Editing a minibinder against a universal stress protein

The surface covered by the binder was a strand near the target's C-terminus, together with the helices and loops beside it. The target was a universal stress protein from Methylibium sp., possibly a single domain of it, and the binder had 83 residues. None of the designs was made or assayed, so all structures and binding effects here are predictions.

Target sequence: MKMLVAIDGSQFTQRMLDFVVKHPEMIGSAPDITLVTAVPAIPAHAARFLDRALLKSYYDEEAEAVLAPARTAFAQAGIDVKSLPLKGHPATVISAHASSGKYDLVLMGSHGNSLLGNVVLGSVVTGVLAHCKTPVLIVR

Starting binder: MILLELAFTNENGRLFSASFSPKDQAIIFQSEDGSSVALARPDGDFPYFRSKSADEEDLEEFEKLFKKNKEIFSRLFRVFRSQ

The two are predicted to dock like this:
Amino acid sequence: MKMLVAIDGSQFTQRMLDFVVKHPEMIGSAPDITLVTAVPAIPAHAARFLDRALLKSYYDEEAEAVLAPARTAFAQAGIDVKSLPLKGHPATVISAHASSGKYDLVLMGSHGNSLLGNVVLGSVVTGVLAHCKTPVLIVR
Amino acid sequence: MILLELAFTNENGRLFSASFSPKDQAIIFQSEDGSSVALARPDGDFPYFRSKSADEEDLEEFEKLFKKNKEIFSRLFRVFRSQ
Repeated sequence: MKMLVAIDGSQFTQRMLDFVVKHPEMIGSAPDITLVTAVPAIPAHAARFLDRALLKSYYDEEAEAVLAPARTAFAQAGIDVKSLPLKGHPATVISAHASSGKYDLVLMGSHGNSLLGNVVLGSVVTGVLAHCKTPVLIVR
Repeated sequence: MILLELAFTNENGRLFSASFSPKDQAIIFQSEDGSSVALARPDGDFPYFRSKSADEEDLEEFEKLFKKNKEIFSRLFRVFRSQ
């Protein structure tokens, strides 16, 4: 099973990560896990005033701040993972990668109760569901 | 406790979900508006219950989701039991 785990450093993401590492039955014996985080792009007009090395540093540092602790948590649990920084609007780039990478499942954290009805799922989750057909496991 | 919900969107943009009911020991499939509901057991045939008002196209989508993702549902069921 090829799994895409979307993270953003929030406590909801942390709760999801704790769930994944505590439940090896979810990941199986031969895990294929990729961690992704989306760093919103600096608007083009503003980016024009920054040199290319500074921009790269910014995106690399922002992504690493989220990805590195997650990689460490999985490594401490003995679980191999890949990680991938994405740049752009979170829902757009996560859903595009889920589709192009032919993932079987996307994992996302969220707050609140939902049985699909009157509860808002959060803008990133809603956006991913609107833009790809990959099932999304929501961990609350 | 951790709450788990599997959500997906069909080709027409209609949103569906599947959650696990501790009370019924069952997978609950729902359309976004709640008008179509079906229940399944991880080790049983689909469905063992369906709402009278359920749209037949929605039930077909639930069955496709159930059959295509049996491994995911099996894993979720084991996770639920281990809570």

In the starting model, the binder's first strand paired with the target strand through backbone hydrogen bonds to V136, I138 and R140. The binder's helix lay against target M1, F19, H23, E25, M26, L105 and L137. Each round edited the binder and compared it with the incumbent, the best design up to that point.

Round 1 made M1S, and the predicted effect was positive. This terminal loop residue only grazed target R140, as methionine or as serine, and binder I2 lost its packing on target R15. The contacts did not explain the gain. S1 was carried forward.

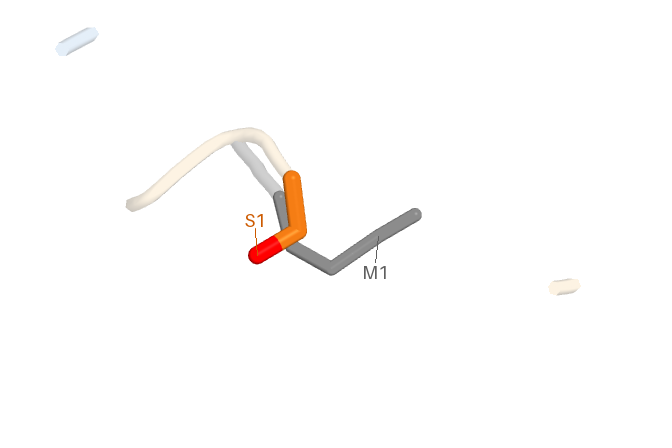
M1S is shown with no target residue near enough to draw; close-ups color the old side chain gray, the new one orange and target residues blue. The close-ups each come from a single predicted structure, whose polar contacts are dashed; some don't hold up in repeat predictions, and the text doesn't count them.

Round 2 combined E5I, A7L, Y48F and S82A, and was favored by the calculation. On the first strand, A7 had packed only on target L129, whereas leucine also reached L121 and I138, keeping the backbone bond to V136. I5 retained the backbone bond to target I138 but gave up glutamate's salt bridge with R140 and packing on L115. In the helix, A82 lost serine's hydrogen bond to target E25, while position 48 made no stable contact. Better filling of a hydrophobic patch by L7 was a plausible cause, though it was not isolated. All four edits were kept.

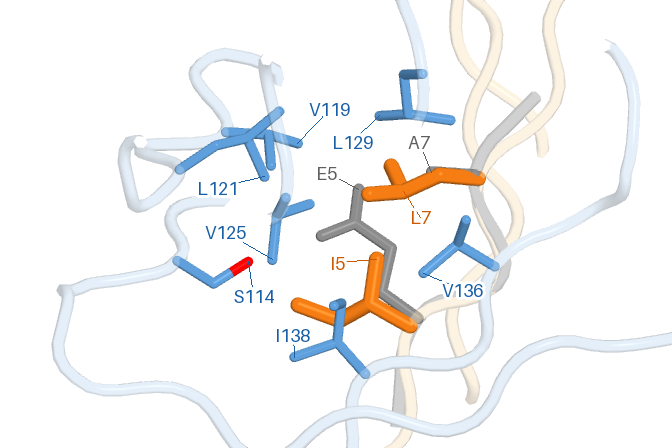
A7L and E5I are shown with target V119, L121, V125, L129, V136 and I138.

Round 3, with L3W, I5L, L76W and R78N, was expected to give a weaker binder. The tryptophans found no new partners: strand residue 3 stayed on target R140, and helix residue 76 on M26 and L137. L5 picked up target V119, and N78 lost arginine's contact with E25. Binder I72 also left target L105, and binder R75 lost its packing on M1 and its hydrogen bond to M26. The bulk of W76 may have unsettled these helix neighbors. The incumbent stayed.

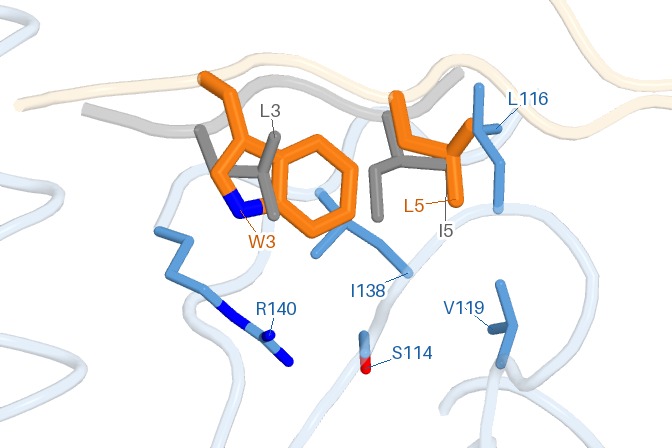
L3W and I5L are shown with target L116, V119, I138 and R140.

Round 4 introduced L3E, N10G, F16Y and S51A, and the calculation favored the result. E3 preserved leucine's packing and backbone bond with target R140 and added a salt bridge to it. G10 kept the hydrogen bond to the backbone of target K133, and positions 16 and 51, on other strands, had no stable target contact. Restoring an acidic partner for R140 was the most visible explanation, but the other edits could have contributed. This design became the incumbent.

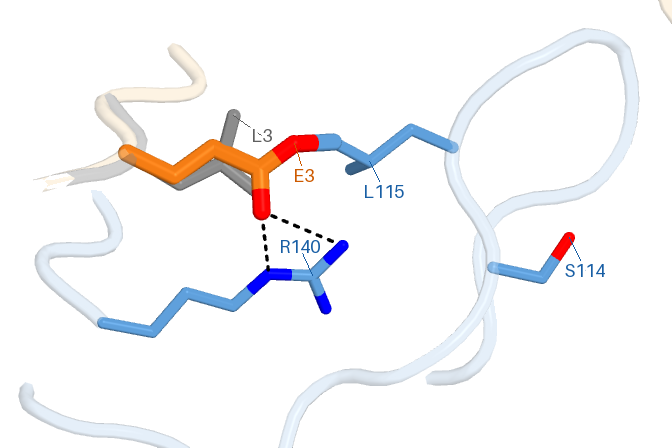
L3E is shown with target S114, L115 and R140.

Round 5 tried T9I, D33Y, I72V and R75E. The predicted effect was strongly negative, and the edits were dropped. In the helix, R75 had packed on target M1 and M26 and hydrogen-bonded to the backbone of M26 and I27. Glutamate cannot donate such bonds, and it only brushed target E25, a like charge, and M26. The shorter V72 drew back from target M1 and L105. On the strand, I9 packed on target L129 but lost threonine's hydrogen bond to it and contact with K133. Loop residue 33 lost a marginal contact with target G117. Several of these losses probably added up.

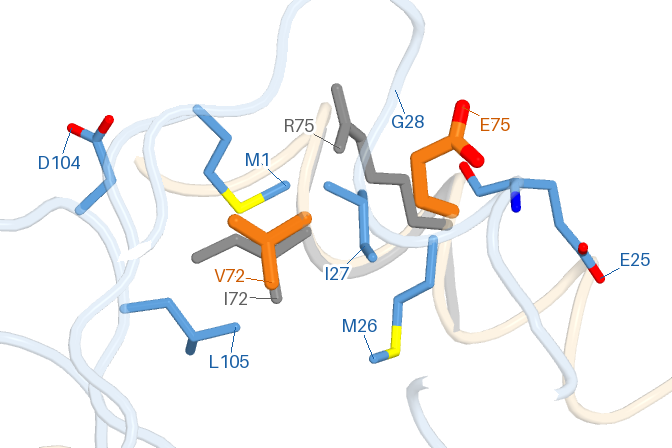
R75E and I72V are shown with target M1, E25, M26, I27 and L105.

Round 6 made L7M, G10P, D33Q and L76F, with essentially no predicted effect. M7 covered the same target patch as leucine. P10, which has no backbone NH, lost the bond to target K133, while binder T9 traded its K133 packing for L129 and gained a bond to the C132 backbone. F76 held target L137 but not M26, binder V79 left F19, and Q33 made no stable contact. The losses were apparently minor or offset, and the incumbent remained.

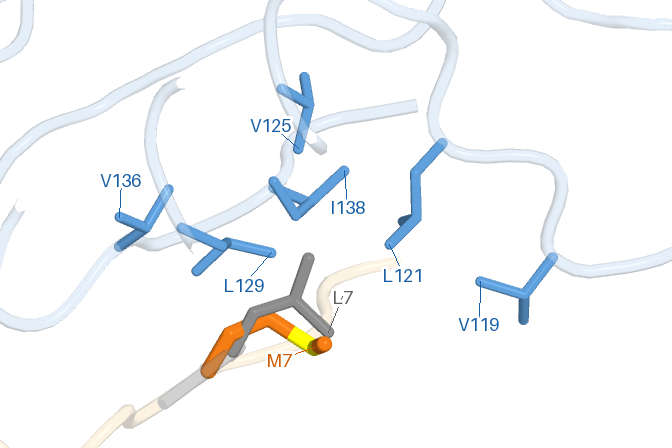
L7M is shown with target L121, V125, L129, V136 and I138.

Round 7 tested T9Q alone, and the calculation had no real preference. Glutamine kept threonine's packing on target K133 and hydrogen bond to the L129 backbone, and also bonded to the backbone of C132. Either polar side chain seemed to suit this site, and the added bond brought no clear benefit. T9 stayed.

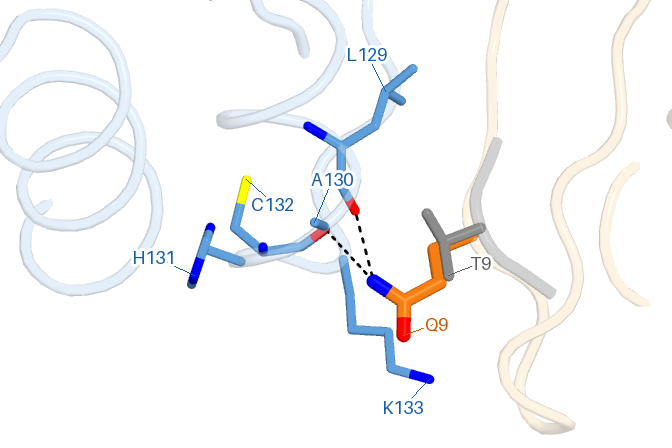
T9Q is shown with target L129, C132 and K133.

Round 8 made I2L, and expected binding was about the same. Both isomers packed on target F19 from the binder's terminal loop, suggesting that the exact branching mattered little. Binder R78 and V79 lost contact with target E25 and F19, respectively, at no evident cost. I2 was retained.

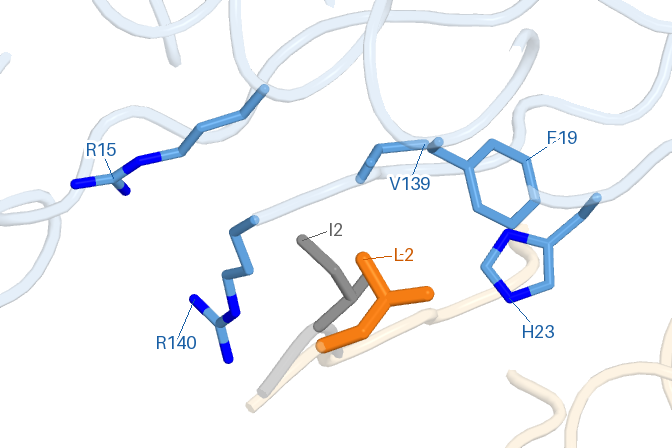
I2L is shown with target R15, F19, H23 and V139.

Round 9 took L7M by itself, and the predicted effect was neutral. Methionine matched leucine's packing on target L121, L129 and I138 and its backbone bond to V136, while binder I5 gained V119. The patch appeared to accept either hydrophobic side chain of this size. L7 stayed.

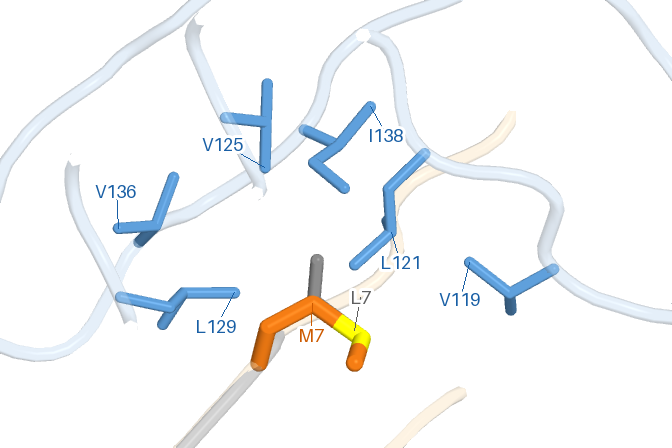
L7M is shown against target V119, L121, L129 and I138.

Round 10 brought together L6R, F8Y, G10A and A82N, and was heavily disfavored by the calculation. The binder shifted on the target. L6 and F8 had packed on target L137 and P135. Now R6 made the backbone bond to target I138, and Y8 bonded to V136 and packed on L129 and I138, roles that had belonged to binder I5 and L7. Binder E3 lost its backbone bond to target R140, binder L4 left F19 and V139, and A10 lost the K133 bond. Position 82 still only grazed target E25. The strand seemed to have slipped out of register, perhaps because charged arginine fitted poorly against target L137. None of the edits was kept.

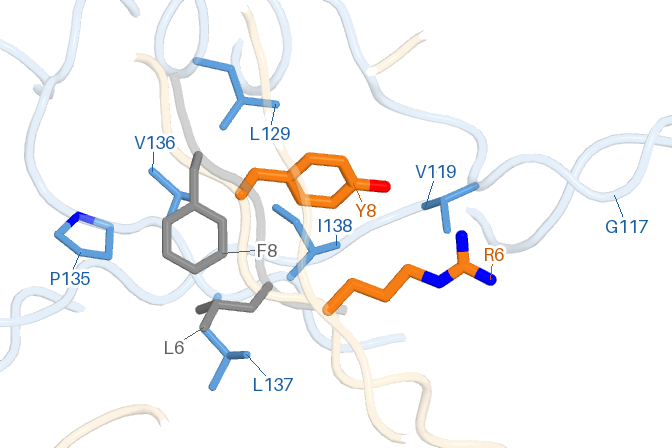
L6R and F8Y are shown with target L129, P135, V136, L137 and I138.

For round 11, the edits were S1K, E11K, Q30P and E32Q, and the predicted effect was negative. K1 lay loosely by target R15 and R140. Loop residues 11 and 32 lost faint contacts with target K133 and G117, strand residue 30 lost those with L115 and L116, and binder G10 lost its K133 bond. Added positive charge near basic target residues, or proline within a strand, could have been responsible. The incumbent stood.

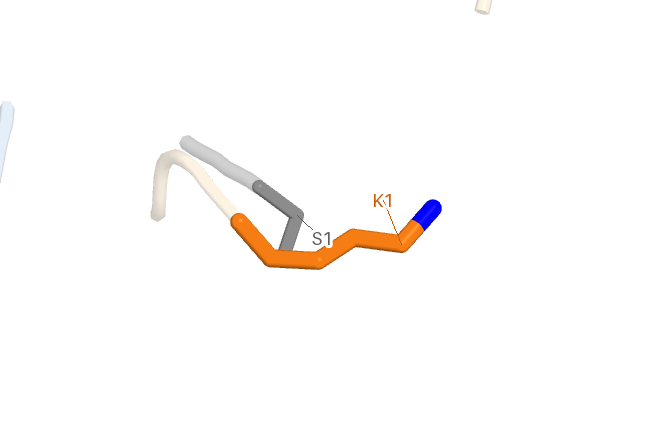
S1K is shown with no target residue close enough to draw.

Round 12 applied Q30M, E32H, N69S and A82V, giving a design expected to bind more weakly. Positions 30 and 32 had only skimmed the target's L115 to G117 loop, and helix positions 69 and 82 had skimmed target P135 and E25. All these contacts disappeared, as did the packing of binder T9 on target K133. Such small changes offered no clear explanation. The edits were discarded.

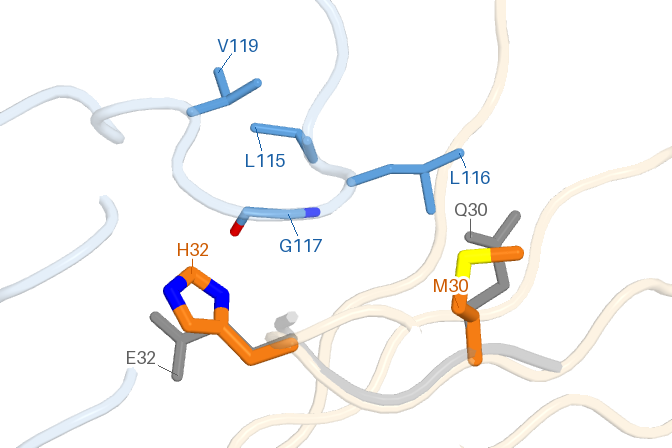
E32H and Q30M are shown with target L115, L116, G117 and V119.

Round 13 made F20Y, which was neither favored nor disfavored. This second-strand position had no stable target contact with or without the hydroxyl, and binder V79 slipped off target M26 without apparent penalty. F20 stayed.

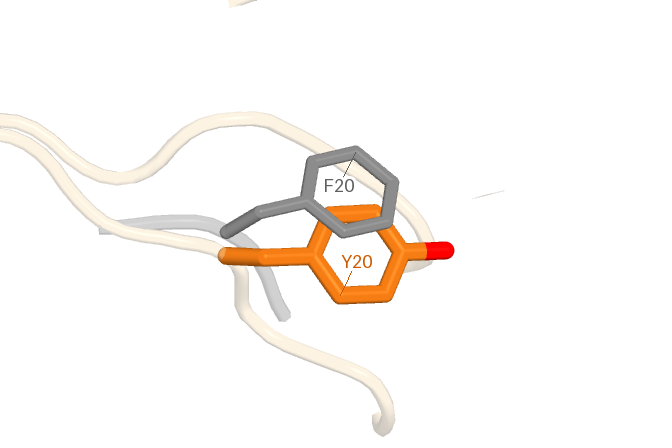
F20Y is shown with no target residue within drawing range.

In round 14, I5E, E11D, Q30R and R78A left predicted binding roughly unchanged. E5 gave up packing on target L115 and R140 and took over the R140 salt bridge from binder E3. D11 formed a salt bridge with target K133 as binder G10 lost its bond there. A78 still packed on target E25, and R30 made no stable contact. The interactions seemed to have been exchanged evenly, and the incumbent was kept.

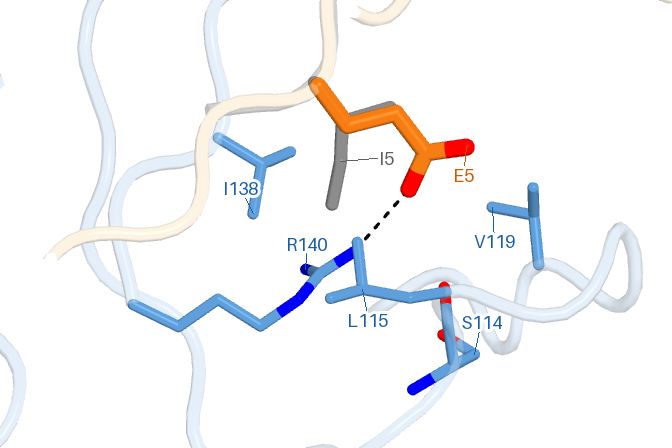
I5E is shown with target L115, I138 and R140.

Round 15 combined I2W, I72Y, R75E and R78Y, which the calculation disfavored. W2 extended beyond target F19 to R15, D18, K22 and V139, and hydrogen-bonded to the R15 backbone. In the helix, however, Y72 lost target L105, Y78 lost E25, and E75 again lacked arginine's packing and bonds. Binder L7 and F8 also left target L121 and P135. These losses probably outweighed anything the tryptophan offered, and the design was set aside.

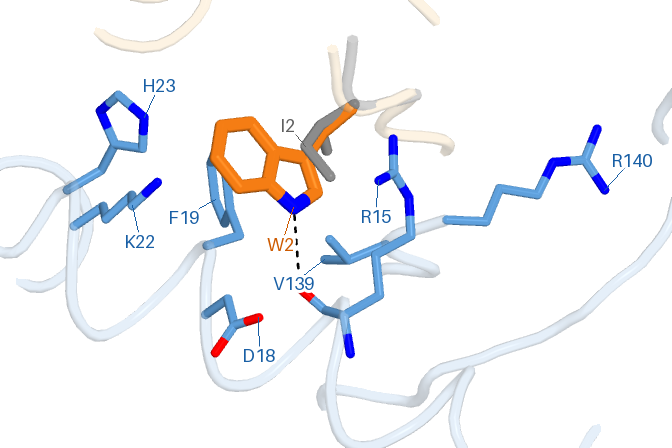
I2W is shown with target R15, D18, F19, K22 and V139.

Round 16 tested R78E alone, with a negligible predicted effect. Glutamate packed on target E25 as arginine had, and binder Q30 gained contact with target L116. Since reversing the charge did so little, helix position 78 seemed unimportant electrostatically. R78 stayed.

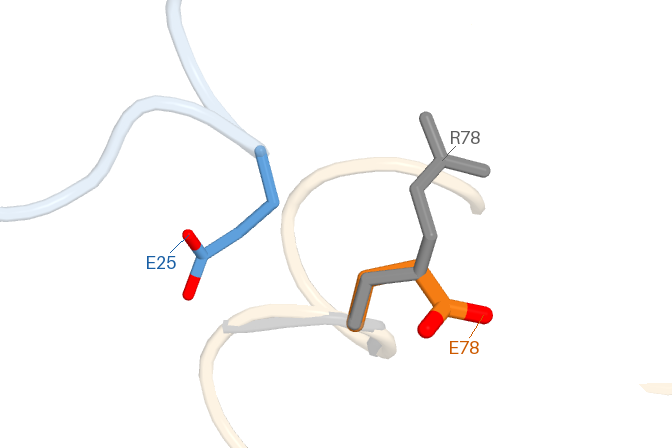
R78E is shown with target E25.

Round 17 made E32S, R78Y, V79W and Q83N, and the design was expected to bind about as well as the incumbent. W79 kept valine's packing on target F19, H23, E25 and M26 and added hydrogen bonds to H23 and E25. Meanwhile Y78 lost target E25, binder L76 lost L137, and loop positions 32 and 83 remained marginal. Gains and losses may have cancelled, and the edits were not adopted.

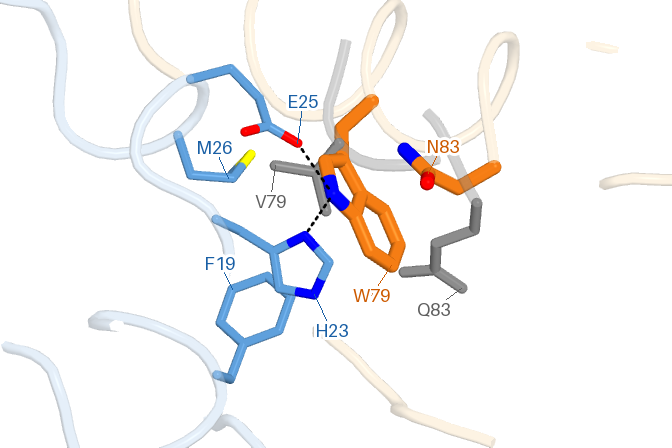
V79W and Q83N are shown with target F19, H23, E25 and M26.

The best design overall came from round 4 and carried M1S, L3E, E5I, A7L, N10G, F16Y, Y48F, S51A and S82A. It was expected to be a much stronger binder than the start, and its interface was predicted with confidence.

Final binder: SIELILLFTGENGRLYSASFSPKDQAIIFQSEDGSSVALARPDGDFPFFRAKSADEEDLEEFEKLFKKNKEIFSRLFRVFRAQ

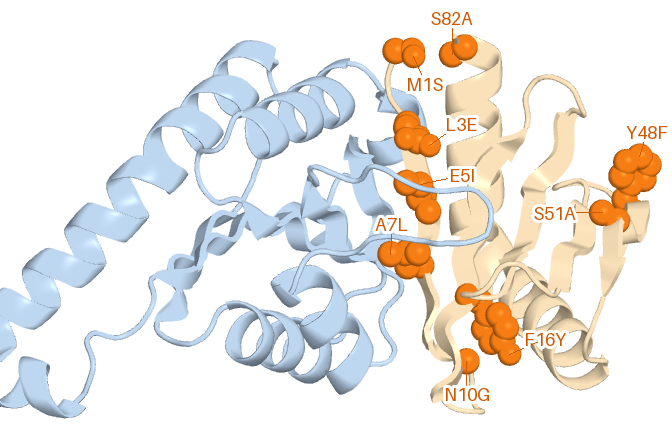
The final complex is shown with the target in pale blue, the binder in pale orange and the side chains that differ from the start as orange spheres.

For this target, the predictions favored a binder strand held in register, with positions 3, 5 and 7 bonded to the backbone of target R140, I138 and V136. They supported leucine or methionine at binder position 7 for the target's L121, L129 and I138 patch, and hydrophobic residues at 2, 4, 6 and 8 against target F19, V139, L137 and P135. An acid at binder position 3 or 5 suited target R140, and threonine or glutamine at 9 suited the backbone around target L129.

On the binder's helix, the favored arrangement had isoleucine at 72 against target M1 and L105, arginine at 75 reaching the backbone of target M26 and I27, and hydrophobic residues at 76 and 79 against the surface around target M26. Binder position 78 was tolerant. The changes to avoid, all inferred from combined edits, were glutamate at binder position 75, arginine at 6 and possibly tryptophan at 76. Extra contacts at the rim did not by themselves make a design a better predicted binder.